User: An arginine juts from a helix of this target, next to a strand rich in hydrophobic residues. The target is a Streptomyces protein containing a resolvase/invertase-type recombinase catalytic domain, and the binder is a nanobody.

Target: MPDDVIVGYLRRLDGTDDNAVRQLVLAMRNFADAKRLVLTMVFVEQEPGVTSTLGTMTRYCLRHGIRQVVVPSALHLNRLPGLAALSRELLAQSIGGQVWIATGGEDA

Starting binder: EVQLVESGGGVVQPGGSLRLSCAASGFTVSDYFDSWVRQAPGKGPEWVSSISGRSGDTLYADSVKGRFTISRDNSKNTLYLQMNSLRPEDTALYYCAKEAWRGGIYTMYSSQGTLVTVSS

Here is the predicted structure of the unmutated complex.
């Protein structure tokens, strides 16, 4: 029953403590609510320089038929804008759906 | 299935008090943080207070310290927010949330919210 389901993805960037994670999740939830989607879980990349959690999320989406992902800003995909845009497109293709930017490309 | 149902919102004069309640069902995990979040008209969501489901430790936003008290009744699986000395700037939609971490996966279950209006 994942018709309305969206999952989130974020990275712990510099200075991102648990309260900062909470604020990013609330922002993504507000975005999802405006789209009439239900944000059910957020995959959090805990370590710098690693994307294993992004891979886990992608497999979870494929297994469960989830076709919607939201990130707080493009920086959570890559610090370089061109690579972030590429990563967004590749992820969208992988899940057969959409990857949304909650803040329209602003800093997290 | 997880459900959170809040109550206790309403209209109150400045200096007044309200108690919000949030009854939870379907939870079986002890590693939750229970939280109150508010959203004023035209603003983003603001975290208000949290209580650890495991330790009972409480945290408050600076804007509410000394005026608001979070508590939990485990026998009723119910979260409370006692709001005293209310001010017009406390006017917001208030909702409760349960936050859980399982490895790198964060889950937030939240209620729909109850409106609190503080006005003369």

How do they meet?

Model: The structures and binding effects here all come from computation, not measurement. Numbering runs sequentially along each chain, with no antibody scheme. That arginine, target R22, forms a salt bridge with binder E99 and touches binder W47. Along the helix, binder V37, P45 and M108 meet target L26. At the strand, binder G104 and Y106 make backbone hydrogen bonds to target V44 and V42, while binder W101, I105 and Y106 cover hydrophobic side chains.

User: Is the effect of W to F at position 101, with T to S at position 107, on affinity positive, negative, or null?

Model: Negative, by prediction. Binder W101 rests on target V21 and V44, while T107 only grazes target T40 and M41. The mutant has no reliable placement, and neither change can be blamed alone.

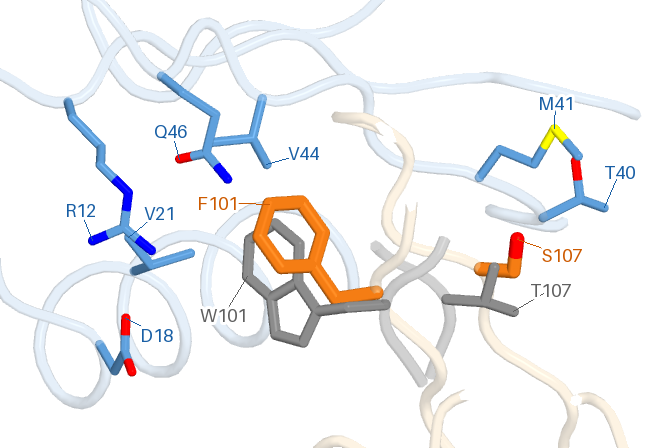
W to F at position 101 and T to S at position 107, with old side chains gray, new ones orange, and target residues including V21, T40, M41 and V44 blue. In every panel, a dashed line is a polar contact in that particular model; the discussion ignores those that don't recur across predictions.

User: Is E to R at position 99, with Y to V at position 106, an upgrade or a downgrade?

Model: A predicted downgrade, with an uncertain pose. Arginine puts a positive charge where E99 pairs with target R22, and valine removes the ring lying on target V25 and V42. Either could hurt.

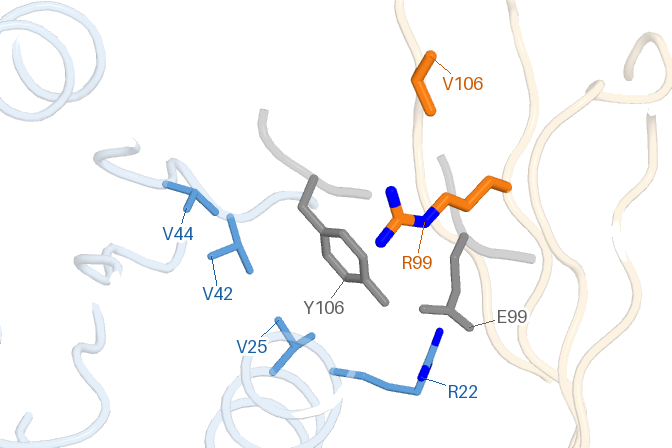
E to R at position 99 and Y to V at position 106, laid onto the earlier pose beside target R22, V25 and V42.

User: Could Y to F at position 106, with T to L at position 107, weaken the interaction?

Model: Yes, it is predicted to. Phenylalanine keeps the ring that meets target V25 and V42 but lacks the hydroxyl, and leucine adds bulk near target T40 and M41. No dependable pose shows which matters.

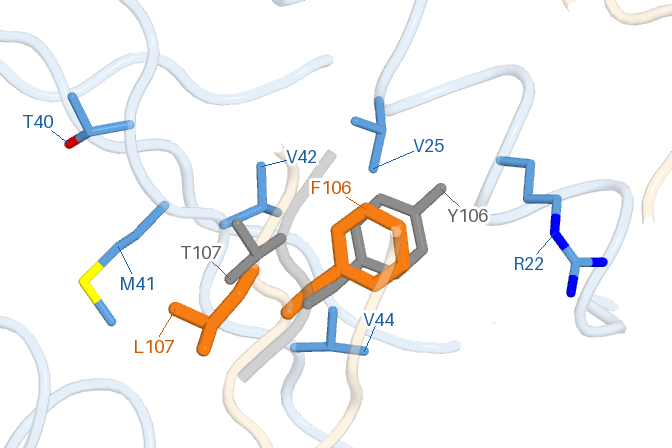
Y to F at position 106 and T to L at position 107, near target V25, T40, M41 and V42.

User: Is the effect of F to K at position 33 positive, negative, or null?

Model: Positive in the predictions, so this becomes the best design so far and K33 carries forward. Neither residue touches the target steadily. Elsewhere, binder M108 gains contact with target R22 and binder V37 loses target L26, which does not clearly explain the gain.

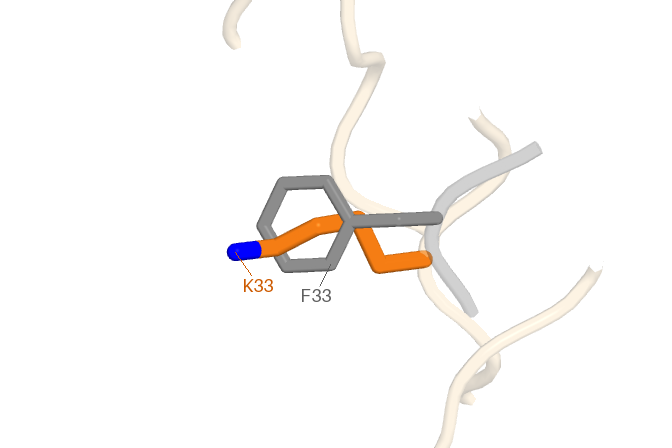
F to K at position 33, with no target residue close enough to draw.

User: For binding, is Y to D at position 106 an upgrade or a downgrade?

Model: A large predicted downgrade. Y106 lies against target V25 and bonds to the backbone of target V42. The mutant cannot be placed reliably, plausibly because a short, charged side chain suits this hydrophobic patch poorly.

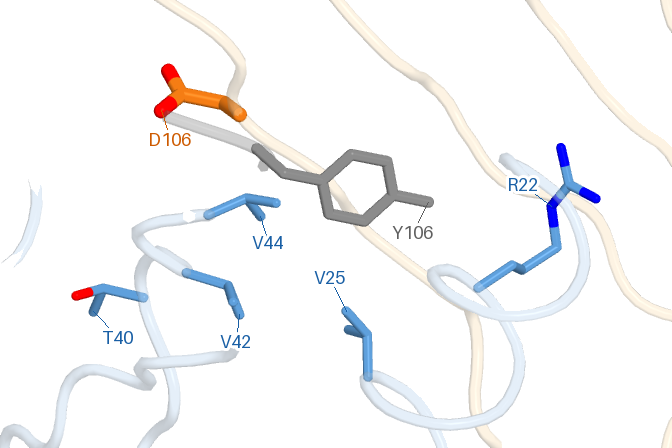
Y to D at position 106, laid onto the earlier pose beside target R22, V25 and V42.

User: Could W to H at position 101 weaken the interaction?

Model: Yes, it is expected to weaken it greatly, and the pose becomes uncertain. Histidine is smaller and more polar than tryptophan, so it probably covers target V21 and V44 less well.

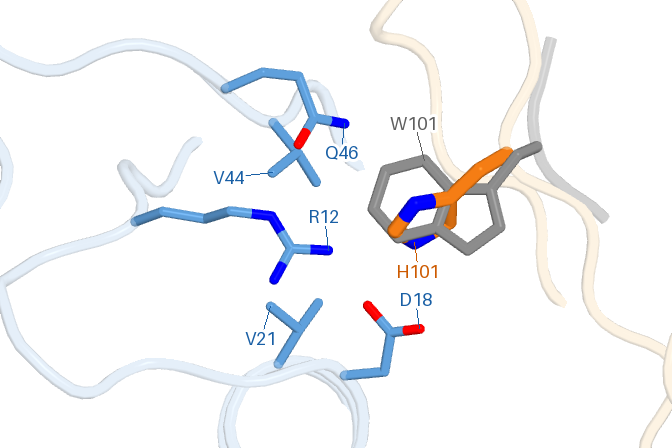
W to H at position 101, near target V21, V44 and Q46.

User: Is Y to I at position 106 positive, negative, or null for affinity?

Model: Negative, as computed. Tyrosine's contacts with target V25 and V42 give way to no trustworthy arrangement. Isoleucine is hydrophobic but branched, which suggests that tyrosine's shape or hydroxyl matters too.

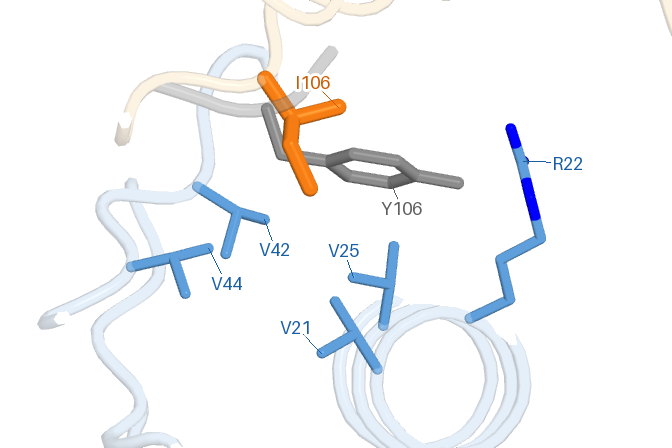
Y to I at position 106, near target V21, V25 and V42.

User: Is W to F at position 101, on its own, an upgrade or a downgrade?

Model: Neither; a predicted sideways move, so W101 stays. Phenylalanine keeps target V44 and trades target V21 for Q46, while binder M108 loses target R22. A smaller nonpolar ring seems adequate here.

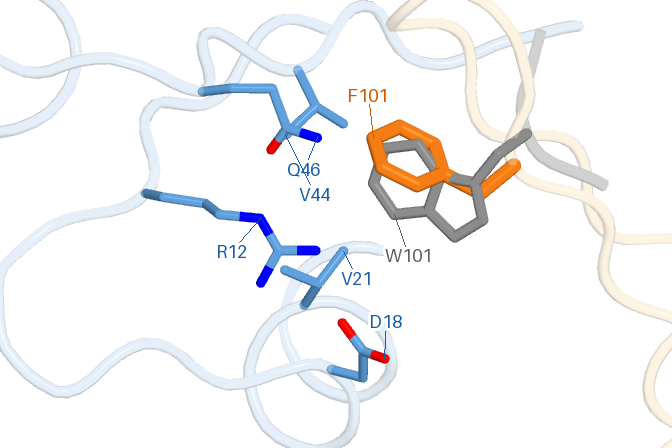
W to F at position 101, near target V21, V44 and Q46.

User: Could E to Q at position 99, with W to Q at position 101, weaken binding?

Model: Yes, severely, according to the predictions, which offer no settled pose. One change removes the charge that pairs with target R22, and the other removes the ring on target V21 and V44. Their shares cannot be separated.

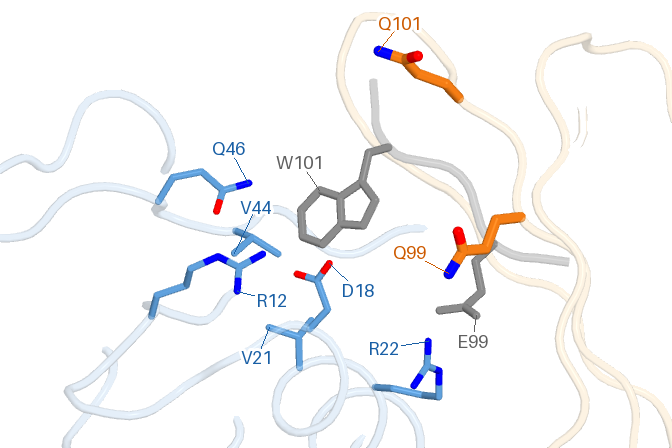
E to Q at position 99 and W to Q at position 101, laid onto the earlier pose beside target V21, R22 and V44.

User: Is the effect of G to L at position 103 positive, negative, or null?

Model: Negative, as modelled. G103 just brushes target Q46, and leucine finds no lasting contact. The contacts explain little, though the loop may need glycine's backbone freedom.

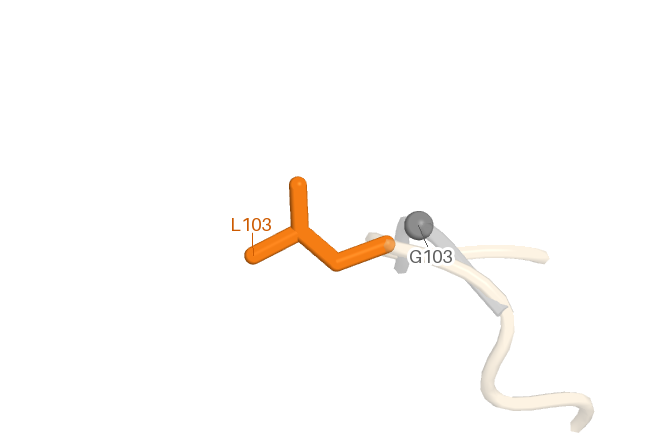
G to L at position 103, with no target residue near enough to draw.

User: Is the mutant with Y to L at position 106 an upgrade or a downgrade?

Model: A steep predicted downgrade. Tyrosine sits on target V25 and bonds to target V42, whereas this mutant has no convincing placement. As with isoleucine, hydrophobicity alone appears insufficient.

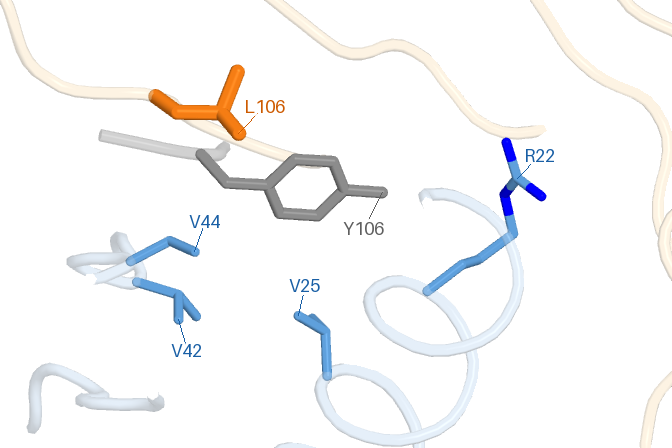
Y to L at position 106, laid onto the earlier pose beside target V25 and V42.

User: Could I to W at position 105 weaken the interaction?

Model: Yes, a large loss is predicted. I105 fits against target M41 and F43, between the two binder residues that bond to the strand. Tryptophan may be too bulky there, though the pose is too uncertain to confirm it.

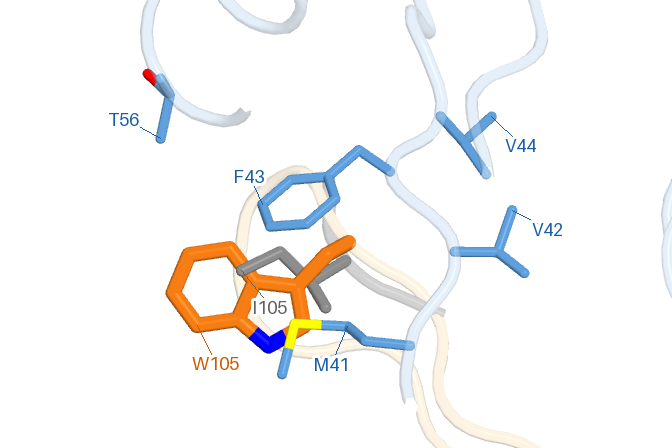
I to W at position 105, near target M41, F43 and T56.

User: Is the effect of D to S at position 31, with S to D at position 50, positive, negative, or null?

Model: Strongly positive, by prediction, and both changes join K33 in the best design so far. S50 hardly reaches target R22, but D50 forms a salt bridge with it, alongside that of E99. Binder K33 now touches R22, binder W47 bonds to its backbone, and binder P45 gains target N30, while binder M108 leaves target R22 and L26. Position 31 has no steady contact before or after. The salt bridge is therefore the likelier cause, but no mutant isolates it.

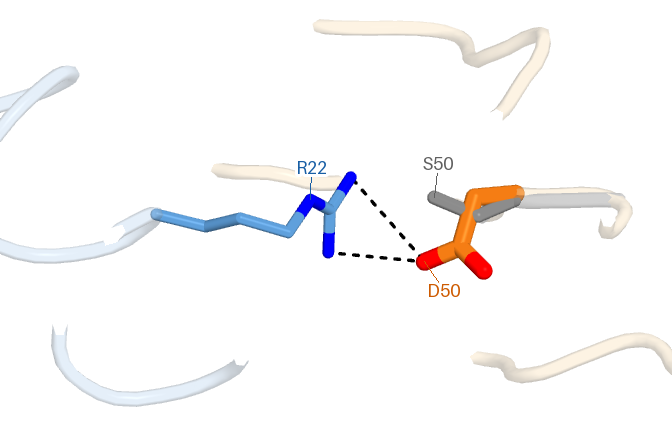
S to D at position 50 beside target R22, with the old binder laid onto the new pose.

User: In this background, is W to F at position 101 an upgrade or a downgrade?

Model: A predicted upgrade, so F101 enters the best design so far. Both rings touch target V21 and V44, so the contacts do not explain it. The same change is neutral before S31 and D50 arrive, suggesting that its value depends on the rest of the binder.

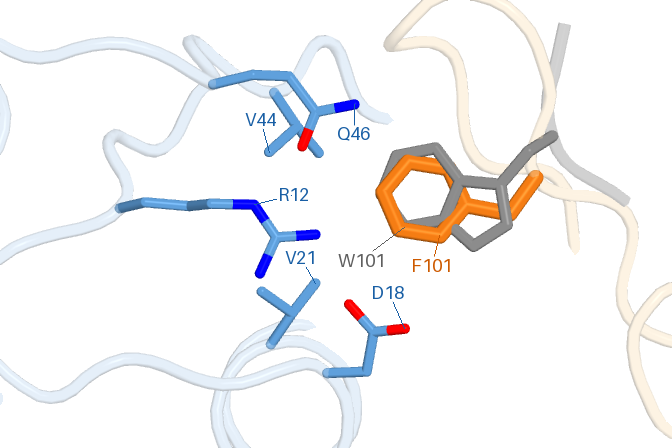
W to F at position 101, near target D18, V21 and V44.

User: Could I to M at position 105 weaken binding?

Model: Yes, it is expected to weaken it sharply. Methionine still meets target M41 and F43, but binder Y32 loses a hydrogen bond to target D18, and target R22 loses its contact with binder K33 and its backbone bond with binder W47. The longer, unbranched side chain may shift how the binder sits on the helix.

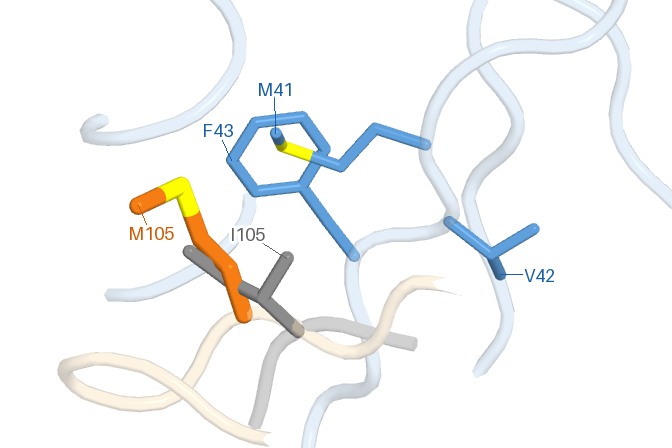
I to M at position 105, near target M41, V42 and F43.

User: Is Y to V at position 106, with M to D at position 108, positive, negative, or null for affinity?

Model: Strongly negative, as computed, with no reliable pose. The mutant gives up the ring on target V25 and V42, and the methionine that now lies against target R29. Aspartate could in principle pair with that arginine, but its own effect is unknown.

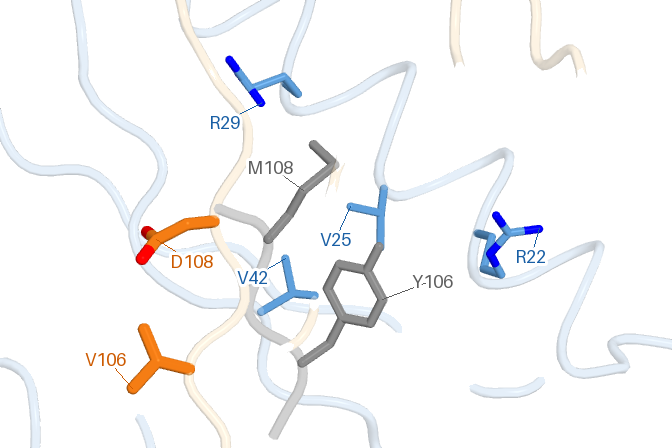
Y to V at position 106 and M to D at position 108, laid onto the earlier pose beside target V25, R29 and V42.

User: Is G to I at position 104 an upgrade or a downgrade?

Model: A large predicted downgrade. The backbone bond to target V44 survives, and isoleucine reaches target T53 and T56. Binder E99 and M108 also gain packing against target R22 and L26. However, binder Y32, K33 and P45 lose target D18, R22 and N30, respectively. A side chain here may strain the loop or tilt the binder, outweighing the added contacts.

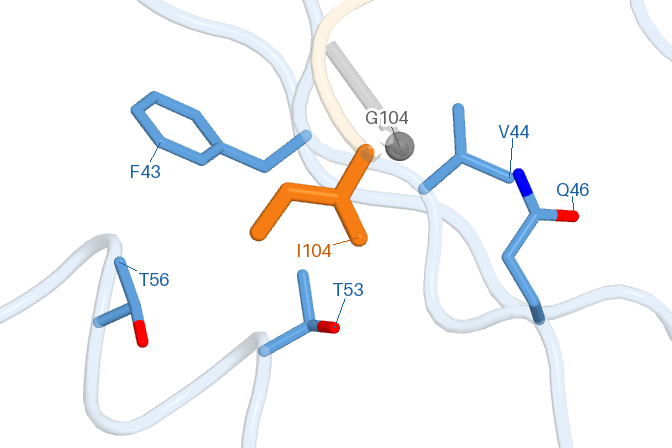
G to I at position 104, near target V44, T53 and T56.

User: Could E to D at position 99, with Y to F at position 106, weaken the interaction?

Model: Yes, the predicted loss is large, and the pose is uncertain. Aspartate may be too short to keep the salt bridge with target R22, and the ring on target V25 and V42 loses its hydroxyl. Both changes look conservative, and either or both may be responsible.

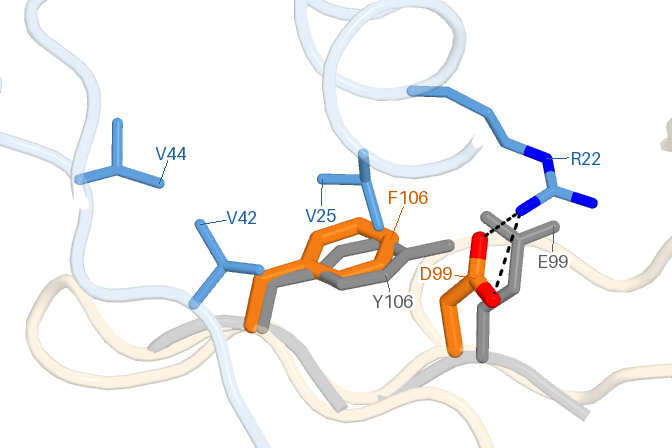
E to D at position 99 and Y to F at position 106, near target R22, V25 and V42.

User: Which design comes out best overall?

Model: The one with D to S at position 31, F to K at position 33, S to D at position 50 and W to F at position 101. It is predicted to bind far better than the start, with a confidently modelled interface.

Final binder: EVQLVESGGGVVQPGGSLRLSCAASGFTVSSYKDSWVRQAPGKGPEWVSDISGRSGDTLYADSVKGRFTISRDNSKNTLYLQMNSLRPEDTALYYCAKEAFRGGIYTMYSSQGTLVTVSS

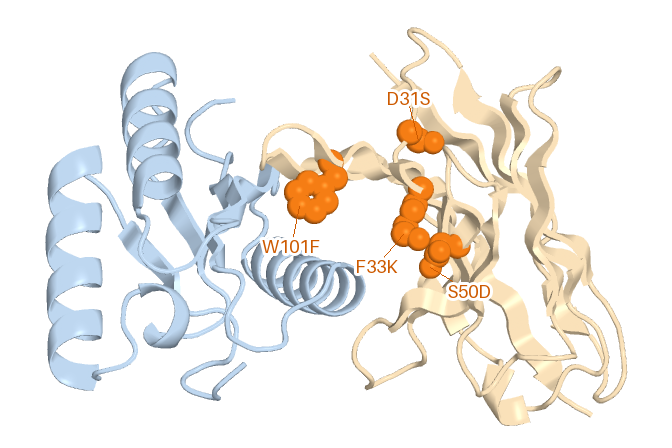
The whole final complex, with the target pale blue, the binder pale orange and the side chains that differ from the start as orange spheres.

User: What does this target want from a binder?

Model: At the helix, the predictions favor acidic side chains around target R22, supplied by binder D50 and E99, with binder W47 lying alongside. Binder V37 and P45 cover target L26, binder M108 and S110 meet target R29, and binder Y32 bonds to target D18. Lysine is preferred to phenylalanine at position 33 for unclear reasons, even though its charge ends up near that of target R22.

At the strand, they favor backbone hydrogen bonds from binder G104 and Y106, supported by closely fitting side chains: a nonpolar ring at 101 on target V21 and V44, preferably phenylalanine in the final background; isoleucine at 105 on target M41 and F43; and tyrosine at 106 on target V25 and V42.

They disfavor bulky replacements for the binder's glycines at 103 and 104, histidine at 101, methionine or tryptophan at 105, and aliphatic or acidic residues at 106. Every mutant that alters E99 or puts phenylalanine at 106 also fares worse, though always alongside another change, so those warnings are less certain.